The target was an archaeal GTP-dependent dephospho-CoA kinase, an enzyme of coenzyme A biosynthesis.

Target sequence: MISVGDVVTARLLEAGRQPDVAAIDGRTEREPIDDEIDAILDGLTGRRVRVENESATLSESLLTAIRDGVHGETDDPVTISVDGEEDLAALPAIVLAETGSSVVYGQPGEGMVHVAVDDAVTATARDLLARFDGDTDAALAILDADGPD

The binder was an antibody Fv, with its heavy (HC) and light (LC) chains each numbered sequentially.

Starting design: VH: DVQLQESGPSLVKPSQTLSLTCSVTGDSLKVLGLSWIRKFPGNRLEYMGFVFILGEASYNPSLKSRISITRDTSKNQYYLDLNSVTTEDTATYYCANSKFDYWGQGTLVTVSA VL: DIVLTQSPATLSVTPGNSVSLSCRASQSVSSYLHWYQQKSHESPRLLIKYASTLMSGIPSRFSGSGSGTDFTLSINSVETEDFGMYFCQQINDSPITFGGGTKLEIK

Co-folded model of the target and the binder:
């Protein structure tokens, strides 16, 4: 299970279901009003990786961190702290996840949006990723580098 | 930046389906999901629902499955269909991104015989 | 559904004076509350997100406070461009709901 967003990740952890990969807001300063969520997120175990990702971009570090978290050699969970836009992690997470996996992302007021990964949703996610600004060939190459082992 | 623009008919007859389009231009990949909101005469705002760019949707229960929110990712367009409209559905309809920091200009739809 | 009650319904003010607008939720929404301004024939404009975070480009005379059930939008030294409708919105619980609005008008 891959989660994207602070609220979604916190709710999963409270239910006793820490995701295998979590992408959360990596700001060094948090609003005081988010202290309850931050306290819950402090309970995440496993590796923590910090990456940067600017709005409307897909940074190499973000893509690499997601790939390594999904296809890594260990069972340890990975939390990716994103400085910038963590919401964009949902698309590469879907491309990298195995068919039948769940990618869960949170919308305020709507709760969890649950994506069951299949070939159709993966193809759509890849098409969207190809439309990003910058070197999309390099981005897609990162996603394919350690493809099926 | 992102621009959102609603389009569709300004007049719909009762019992018909109201169909609107929200077109996303500019940095369209900053919009990974889209909400529809309407404002009734008398300044009451109602959240109608949301669709994620990959197709998952969530709706206000008050609309009792009369509503469908969809998208076409190749066109950067999102759609609202509201079935079986009545004069109570007369409102200004807005689209907004999931963070509510970008809104369309709104389009007035009148439901009248 | 969470009901947001805004008061007063109408607030008349002379430019240069300061005002406070109230939004009260029927149950706790934590800090998941947004404030909007809407002028005639315009779309809503997000002023303040998460109760107190001022949006980029919004004048510093606007501020927000509160958590739980009681929230306040403050405008220090109202200017003529500030007249219009103000709405609160909770995003804590589904469905997302809005307050009934406060009309800010010239005295």
């Amino acid at each position: 299970m891959i989660s994207v967003g602070d609220v979604v990740t916190a709710r999963l952890l409270e239910a006793g279901r820490q995701p295998d990969v979590a992408a959360i807001d990596g700001r060094t300063e948090r609003e005081p009003i988010d202290d309850e969520i931050d306290a819950i997120l402090d309970g995440l175990t496993g590796r923590r990786v910090r990456v940067e990702n600017e709005s409307a971009t897909l940074s190499e570090s973000l893509l690499t961190a997601i790939r390594d978290g999904v296809h890594g050699e260990t069972d340890d969970p990975v939390t990716i702290s994103v400085d910038g836009e963590e919401d964009l992690a949902a698309l590469p997470a879907i491309v990298l996840a195995e068919t039948g996996s769940s990618v869960v992302y949170g919308q305020p007021g709507e709760g969890m949006v649950h994506v069951a990964v299949d070939d159709a949703v993966t193809a759509t996610a890849r098409d969207l990723l190809a439309r990003f600004d910058g070197d999309t060939d390099a981005a897609l190459a990162i996603l394919d580098a350690d493809g099926p082992d | 930046d992102v621009q959102l623009q609603e389009s569709g008919p300004s007049l719909v007859k009762p019992s018909q389906t109201l169909s609107l389009t929200c077109s996303v231009t500019g940095d369209s990949l900053k919009v990974l999901g889209l909400s529809w909101i309407r404002k009734f005469p008398g300044n009451r705002l109602e959240y109608m629902g949301f669709v994620f760019i990959l197709g998952e949707a969530s709706y206000n229960p008050s609309l009792k499955s009369r509503i469908s929110i969809t998208r076409d990712t190749s066109k950067n367009q999102y759609y609202l269909d509201l079935n079986s409209v009545t004069t109570e559905d007369t409102a200004t309809y807005y689209c907004a991104n999931s963070k509510f920091d970008y809104w369309g200009q709104g389009t007035l739809v009148t439901v009248s015989a | 559904d969470i009901v947001l009650t805004q008061s007063p319904a109408t607030l008349s003010v002379t430019p240069g004076n300061s005002v406070s607008l109230s939004c009260r939720a029927s149950q706790s929404v934590s800090s998941y509350l947004h404030w909007y301004q809407q002028k005639s024939h315009e779309s809503p404009r997000l002023l303040i997100k998460y109760a107190s975070t001022l949006m980029s480009g919004i004048p510093s005379r606007f501020s927000g406070s509160g958590s739980g059930t009681d929230f306040t939008l403050s405008i220090n030294s109202v200017e003529t461009e500030d007249f219009g409708m103000y709405f609160c919105q909770q995003i804590n619980d589904s469905p997302i709901t809005f307050g009934g609005g406060t009309k800010l008008e010239i005295k």

The site on the target combined a hydrophobic surface (Leu88, Leu91, Ile94, Tyr105, Val113, Leu128), the acidic pair Glu85 and Asp87, and a loop running from Pro108 to Glu110. Initially, HC CDR2 covered much of the hydrophobic surface, HC Lys99 formed salt bridges with the acidic pair, and LC CDR3 lay against the loop.

All structures and binding effects here were computed, so however believable, they remain unmeasured predictions. Each round was compared with the baseline, the best design up to that point.

## Round 1: LC N92L

LC Asn92, in CDR3, only grazed target Arg11 and Gly109. With N92L, the design ranked better and became the baseline. The leucine packed against target Val7 and Ile37, probably a better match for these nonpolar side chains than an amide. The pose also shifted, rearranging several HC contacts, so the benefit may not have been purely local.

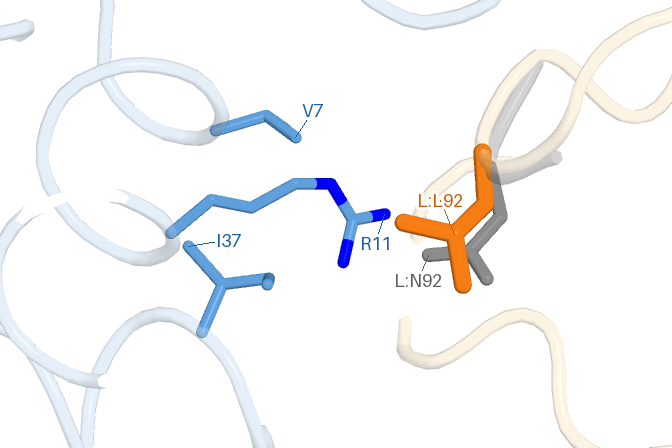
LC N92L near target Val7, Arg11 and Ile37, with the old binder laid onto the new pose (old side chain gray, new orange, target residues blue). Only one of the repeated predictions is pictured each time, with dashes for its possible hydrogen bonds; the text goes by what most predictions agree on, which may be fewer bonds.

## Round 2: HC L32K, HC E56I and LC L92Y

This round combined HC L32K, HC E56I and LC L92Y. HC Leu32 had rested on target Asp87, Leu88 and Phe132, HC Glu56 on target Val113, and LC Leu92 on target Val7 and Ile37.

The combination ranked far worse and was dropped. No reliable pose emerged, so the new contacts could not be read. Burying a lysine against leucine and phenylalanine could have been costly, but no single substitution could be blamed.

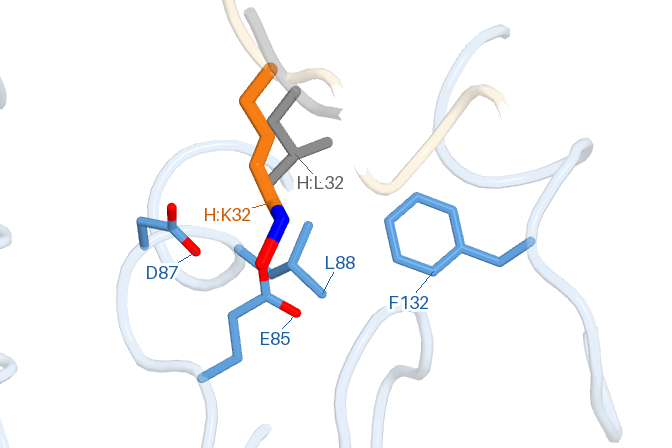
HC L32K with target Glu85, Asp87, Leu88 and Phe132.

## Round 3: LC Y32P

Y32P replaced LC Tyr32, whose ring in CDR1 packed against target Val7, Ile37 and Pro108. Predicted binding was reduced, and the tyrosine stayed. Proline made no lasting contact, and neighboring LC Ser30 and Ser31 lost their hydrogen bonds to target Asp35. Losing the ring probably left this patch uncovered, and proline may also have distorted the loop.

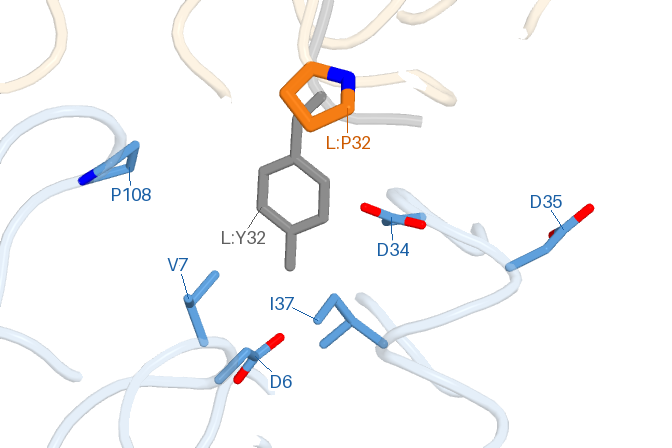
LC Y32P with target Val7, Asp35, Ile37 and Pro108.

## Round 4: LC Y32G

Y32G put glycine in place of the same LC tyrosine on target Val7, Ile37 and Pro108. This was expected to reduce affinity and was not kept. Glycine had no stable contact, the pose moved, and HC Phe52 came away from target Gly106 and Val113. Since both a flexible and a rigid replacement fared worse, the missing side chain was the likelier cause.

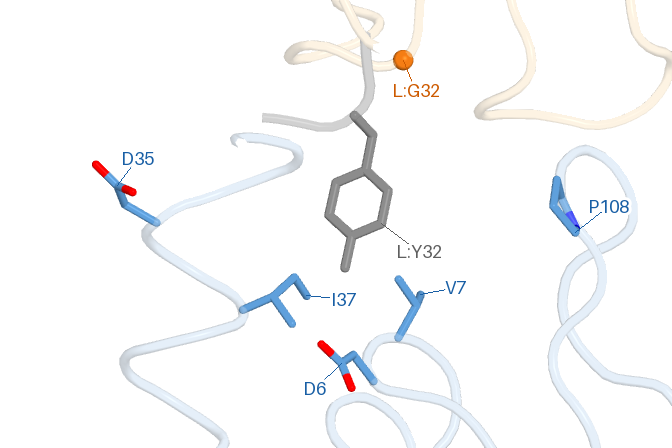
LC Y32G with target Val7, Ile37 and Pro108.

## Round 5: LC D93I

LC Asp93 formed a salt bridge with target Arg11 before the substitution D93I. Predicted binding was essentially unchanged, so the baseline stood. Isoleucine found no consistent partner on the target. The salt bridge apparently contributed little, as is common when water competes for both charges.

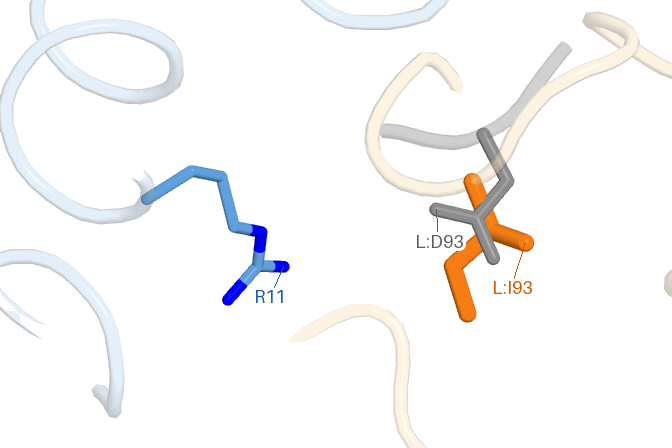
LC D93I with target Arg11.

## Round 6: LC I96L

I96L changed the branching of LC Ile96, which lay against target Gly109. The design ranked about level with the baseline, and isoleucine was retained. Leucine touched both target Gly109 and Glu110, suggesting that either aliphatic shape could cover this part of the loop.

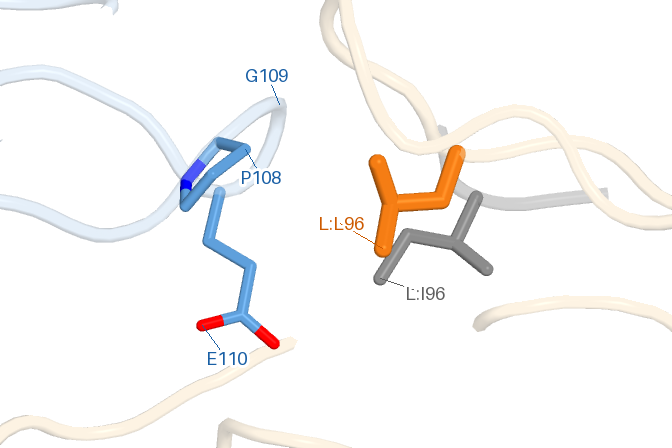
LC I96L with target Pro108, Gly109 and Glu110.

## Round 7: LC Y32T

Y32T placed a small, branched, hydroxyl-bearing residue where LC Tyr32 met target Val7, Ile37 and Pro108. It ranked worse and was discarded. Threonine held no steady contact, the pose shifted, and LC Ser30 lost its hydrogen bond to target Asp35. Like proline and glycine, it was probably too short to span the patch.

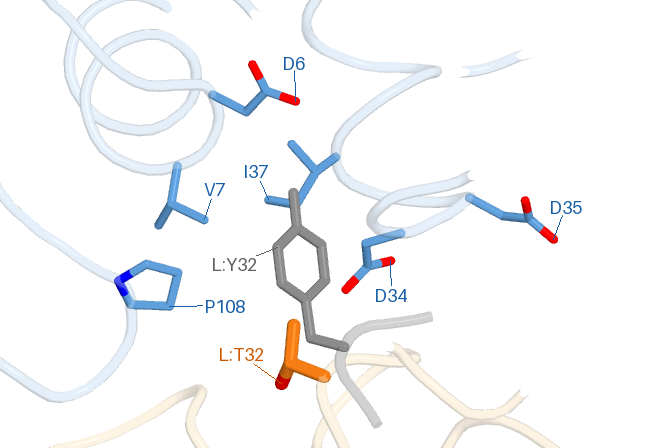
LC Y32T with target Val7, Asp35, Ile37 and Pro108.

## Round 8: HC F50N

HC Phe50, in CDR2, pressed against target Glu110 and was replaced through F50N. Predicted binding improved, making this the new baseline. Asparagine still touched Glu110, and HC Phe52 now reached that glutamate too. A polar amide was probably a more suitable neighbor for the carboxylate than a nonpolar ring, although it formed no hydrogen bond to it.

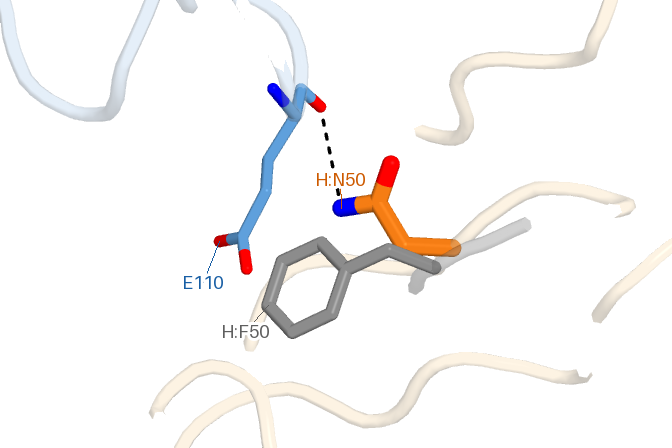
HC F50N with target Glu110.

## Round 9: HC N50H

N50H exchanged HC Asn50, beside target Glu110, for histidine. Affinity was expected to stay much the same, and asparagine remained. Histidine packed against Glu110 and hydrogen-bonded to it, while HC Ser58 bonded to its backbone, yet these additions brought no clear advantage. Because this polar ring did as well as the amide, polarity seemed to matter more than size.

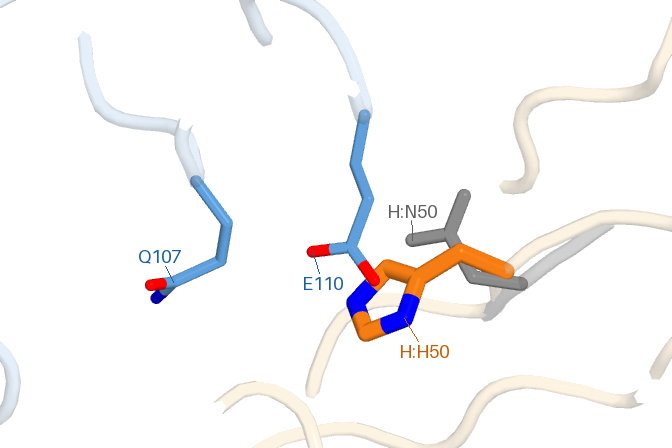
HC N50H with target Gln107 and Glu110.

## Round 10: HC I53L, HC E56Q and LC I91V

HC I53L, HC E56Q and LC I91V were made together. HC Ile53 had contacted target Leu91 and Leu128, HC Glu56 had lain on target Val113, and LC Ile91 had merely brushed target Gln107 and Gly109.

The set was expected to enhance affinity, and all three entered the baseline. HC Leu53 retained only the Leu91 contact. HC Gln56 stayed on Val113 and added a hydrogen bond to target Tyr105. LC Val91 packed against target Pro108 and formed a backbone-to-backbone hydrogen bond with Gly109. Removing a charge beside a hydrophobic surface may have helped, as may closer seating on the loop, but the credit could not be divided.

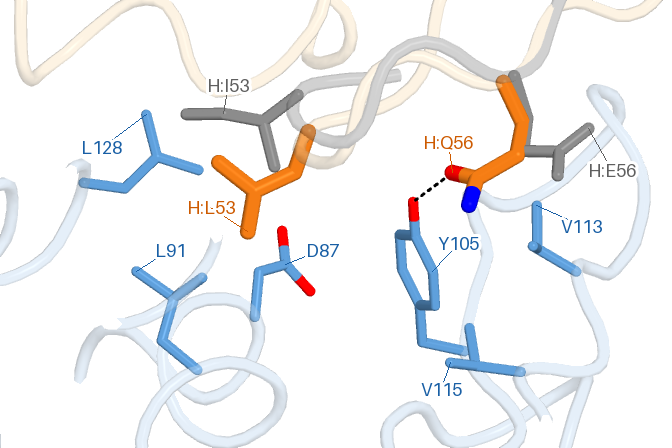
HC I53L and E56Q with target Leu91, Tyr105, Val113 and Leu128.

## Round 11: HC Q56N

Q56N removed a methylene from HC Gln56, which hydrogen-bonded to target Tyr105 and leaned on Val113. The design ranked worse, so glutamine was kept. Asparagine lost both interactions and instead made a backbone hydrogen bond to target Gln107. HC Ser35 and Tyr47 also lost their hydrogen bonds to target Glu110, despite new bonds from HC Asn50 to the loop. The shorter amide probably could not reach glutamine's partners.

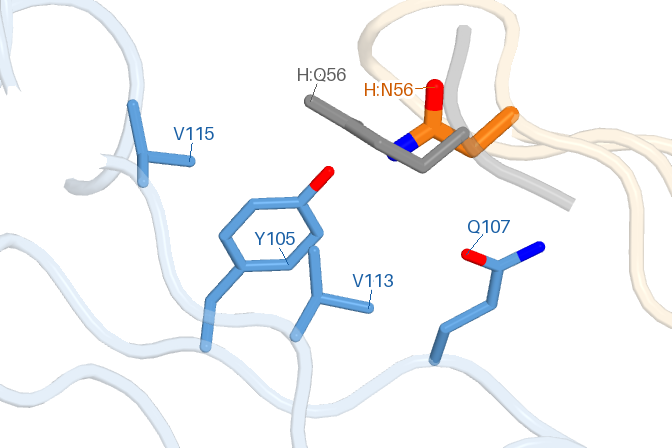
HC Q56N with target Tyr105, Gln107 and Val113.

## Round 12: LC L92F

L92F brought an aromatic ring to LC Leu92's place against target Val7 and Ile37. Predicted binding showed no real change, and leucine stayed. Phenylalanine contacted Ile37 but not Val7. The patch appeared to accept either hydrophobic side chain without rewarding extra bulk.

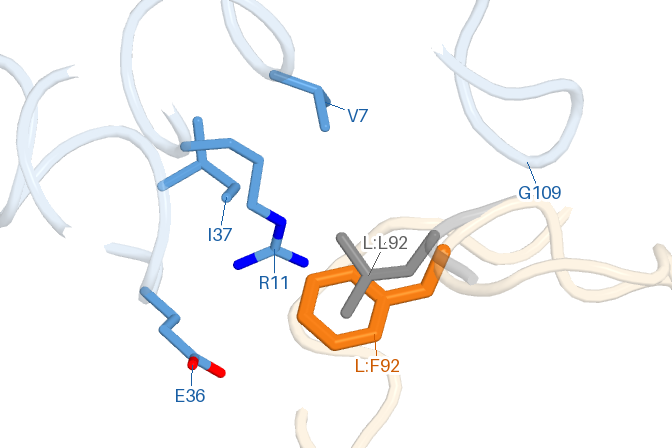
LC L92F with target Val7 and Ile37.

## Round 13: HC Q56P

Q56P substituted proline for HC Gln56, the partner of target Tyr105 and Val113. Predicted binding was greatly reduced, and the baseline was retained. Proline scarcely reached target Gln107, and HC Ser35, Asn50 and Phe52 all lost contacts with target Glu110. A new backbone hydrogen bond from HC Gly55 to Tyr105 did not compensate. Proline lacked glutamine's reach, as asparagine had, and its constrained backbone may have further disturbed CDR2.

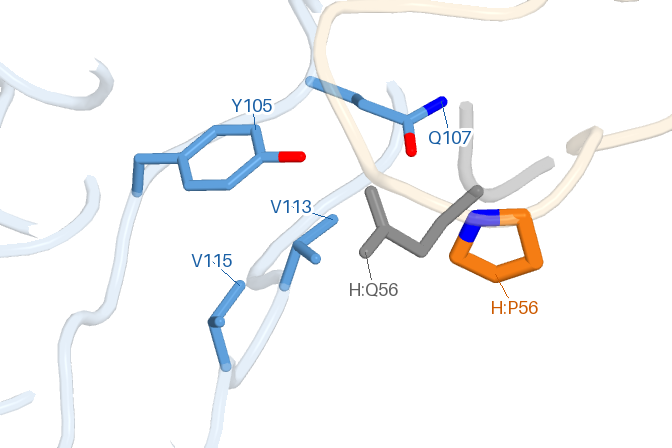
HC Q56P with target Tyr105, Gln107 and Val113.

## Round 14: LC V91L

V91L enlarged LC Val91, which sat on target Pro108 and shared a backbone hydrogen bond with Gly109. The two designs ranked about the same, so valine remained. Leucine preserved both interactions, consistent with a backbone contact that tolerated either side chain.

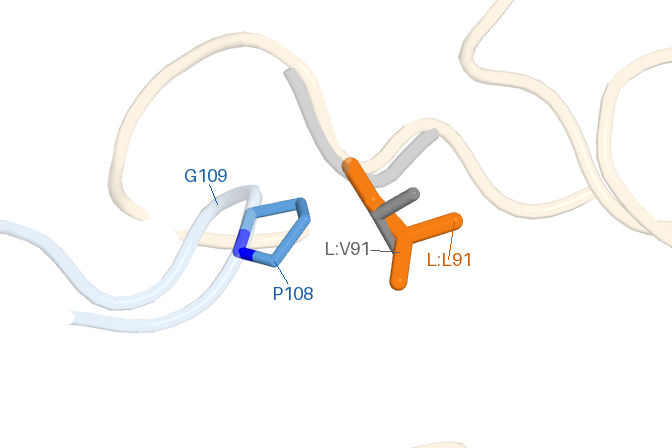
LC V91L with target Pro108 and Gly109.

## What the predictions favored

The best design overall came from round 10 and carried HC F50N, I53L and E56Q with LC I91V and N92L. It ranked far better than the start, with a confidently predicted interface.

Final design: VH: DVQLQESGPSLVKPSQTLSLTCSVTGDSLKVLGLSWIRKFPGNRLEYMGNVFLLGQASYNPSLKSRISITRDTSKNQYYLDLNSVTTEDTATYYCANSKFDYWGQGTLVTVSA VL: DIVLTQSPATLSVTPGNSVSLSCRASQSVSSYLHWYQQKSHESPRLLIKYASTLMSGIPSRFSGSGSGTDFTLSINSVETEDFGMYFCQQVLDSPITFGGGTKLEIK

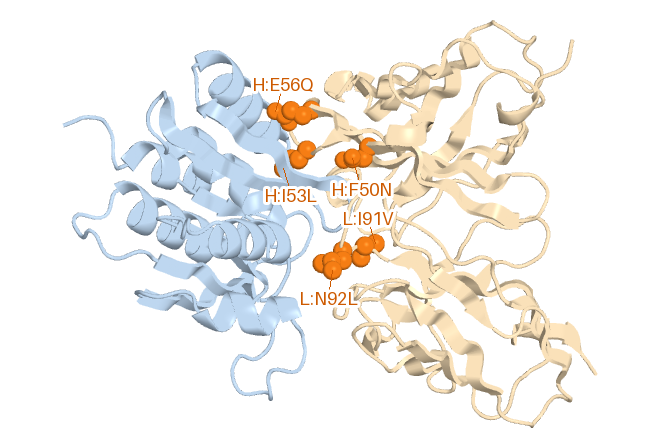
The whole final complex, with the target pale blue, the binder pale orange and side chains that differ from the start as orange spheres.

On target Val7, Ile37 and Pro108, the predictions favored substantial nonpolar cover: tyrosine at LC 32, with leucine or phenylalanine at LC 92. The target's Pro108 to Glu110 loop accepted valine or leucine at LC 91 and isoleucine or leucine at LC 96. Beside target Glu110, polar asparagine or histidine was preferred at HC 50. At HC 56, glutamine's long, neutral side chain suited target Tyr105 and Val113.

HC Leu29, Leu32, Phe52, Leu53 and Leu54 supplied the main hydrophobic packing, and HC Lys99 paired with target Glu85 and Asp87, although none was tested alone. The salt bridge from LC Asp93 appeared dispensable. The predictions argued against small residues or proline at LC 32, phenylalanine at HC 50, a shorter side chain or proline at HC 56, and the combination of HC Lys32, HC Ile56 and LC Tyr92.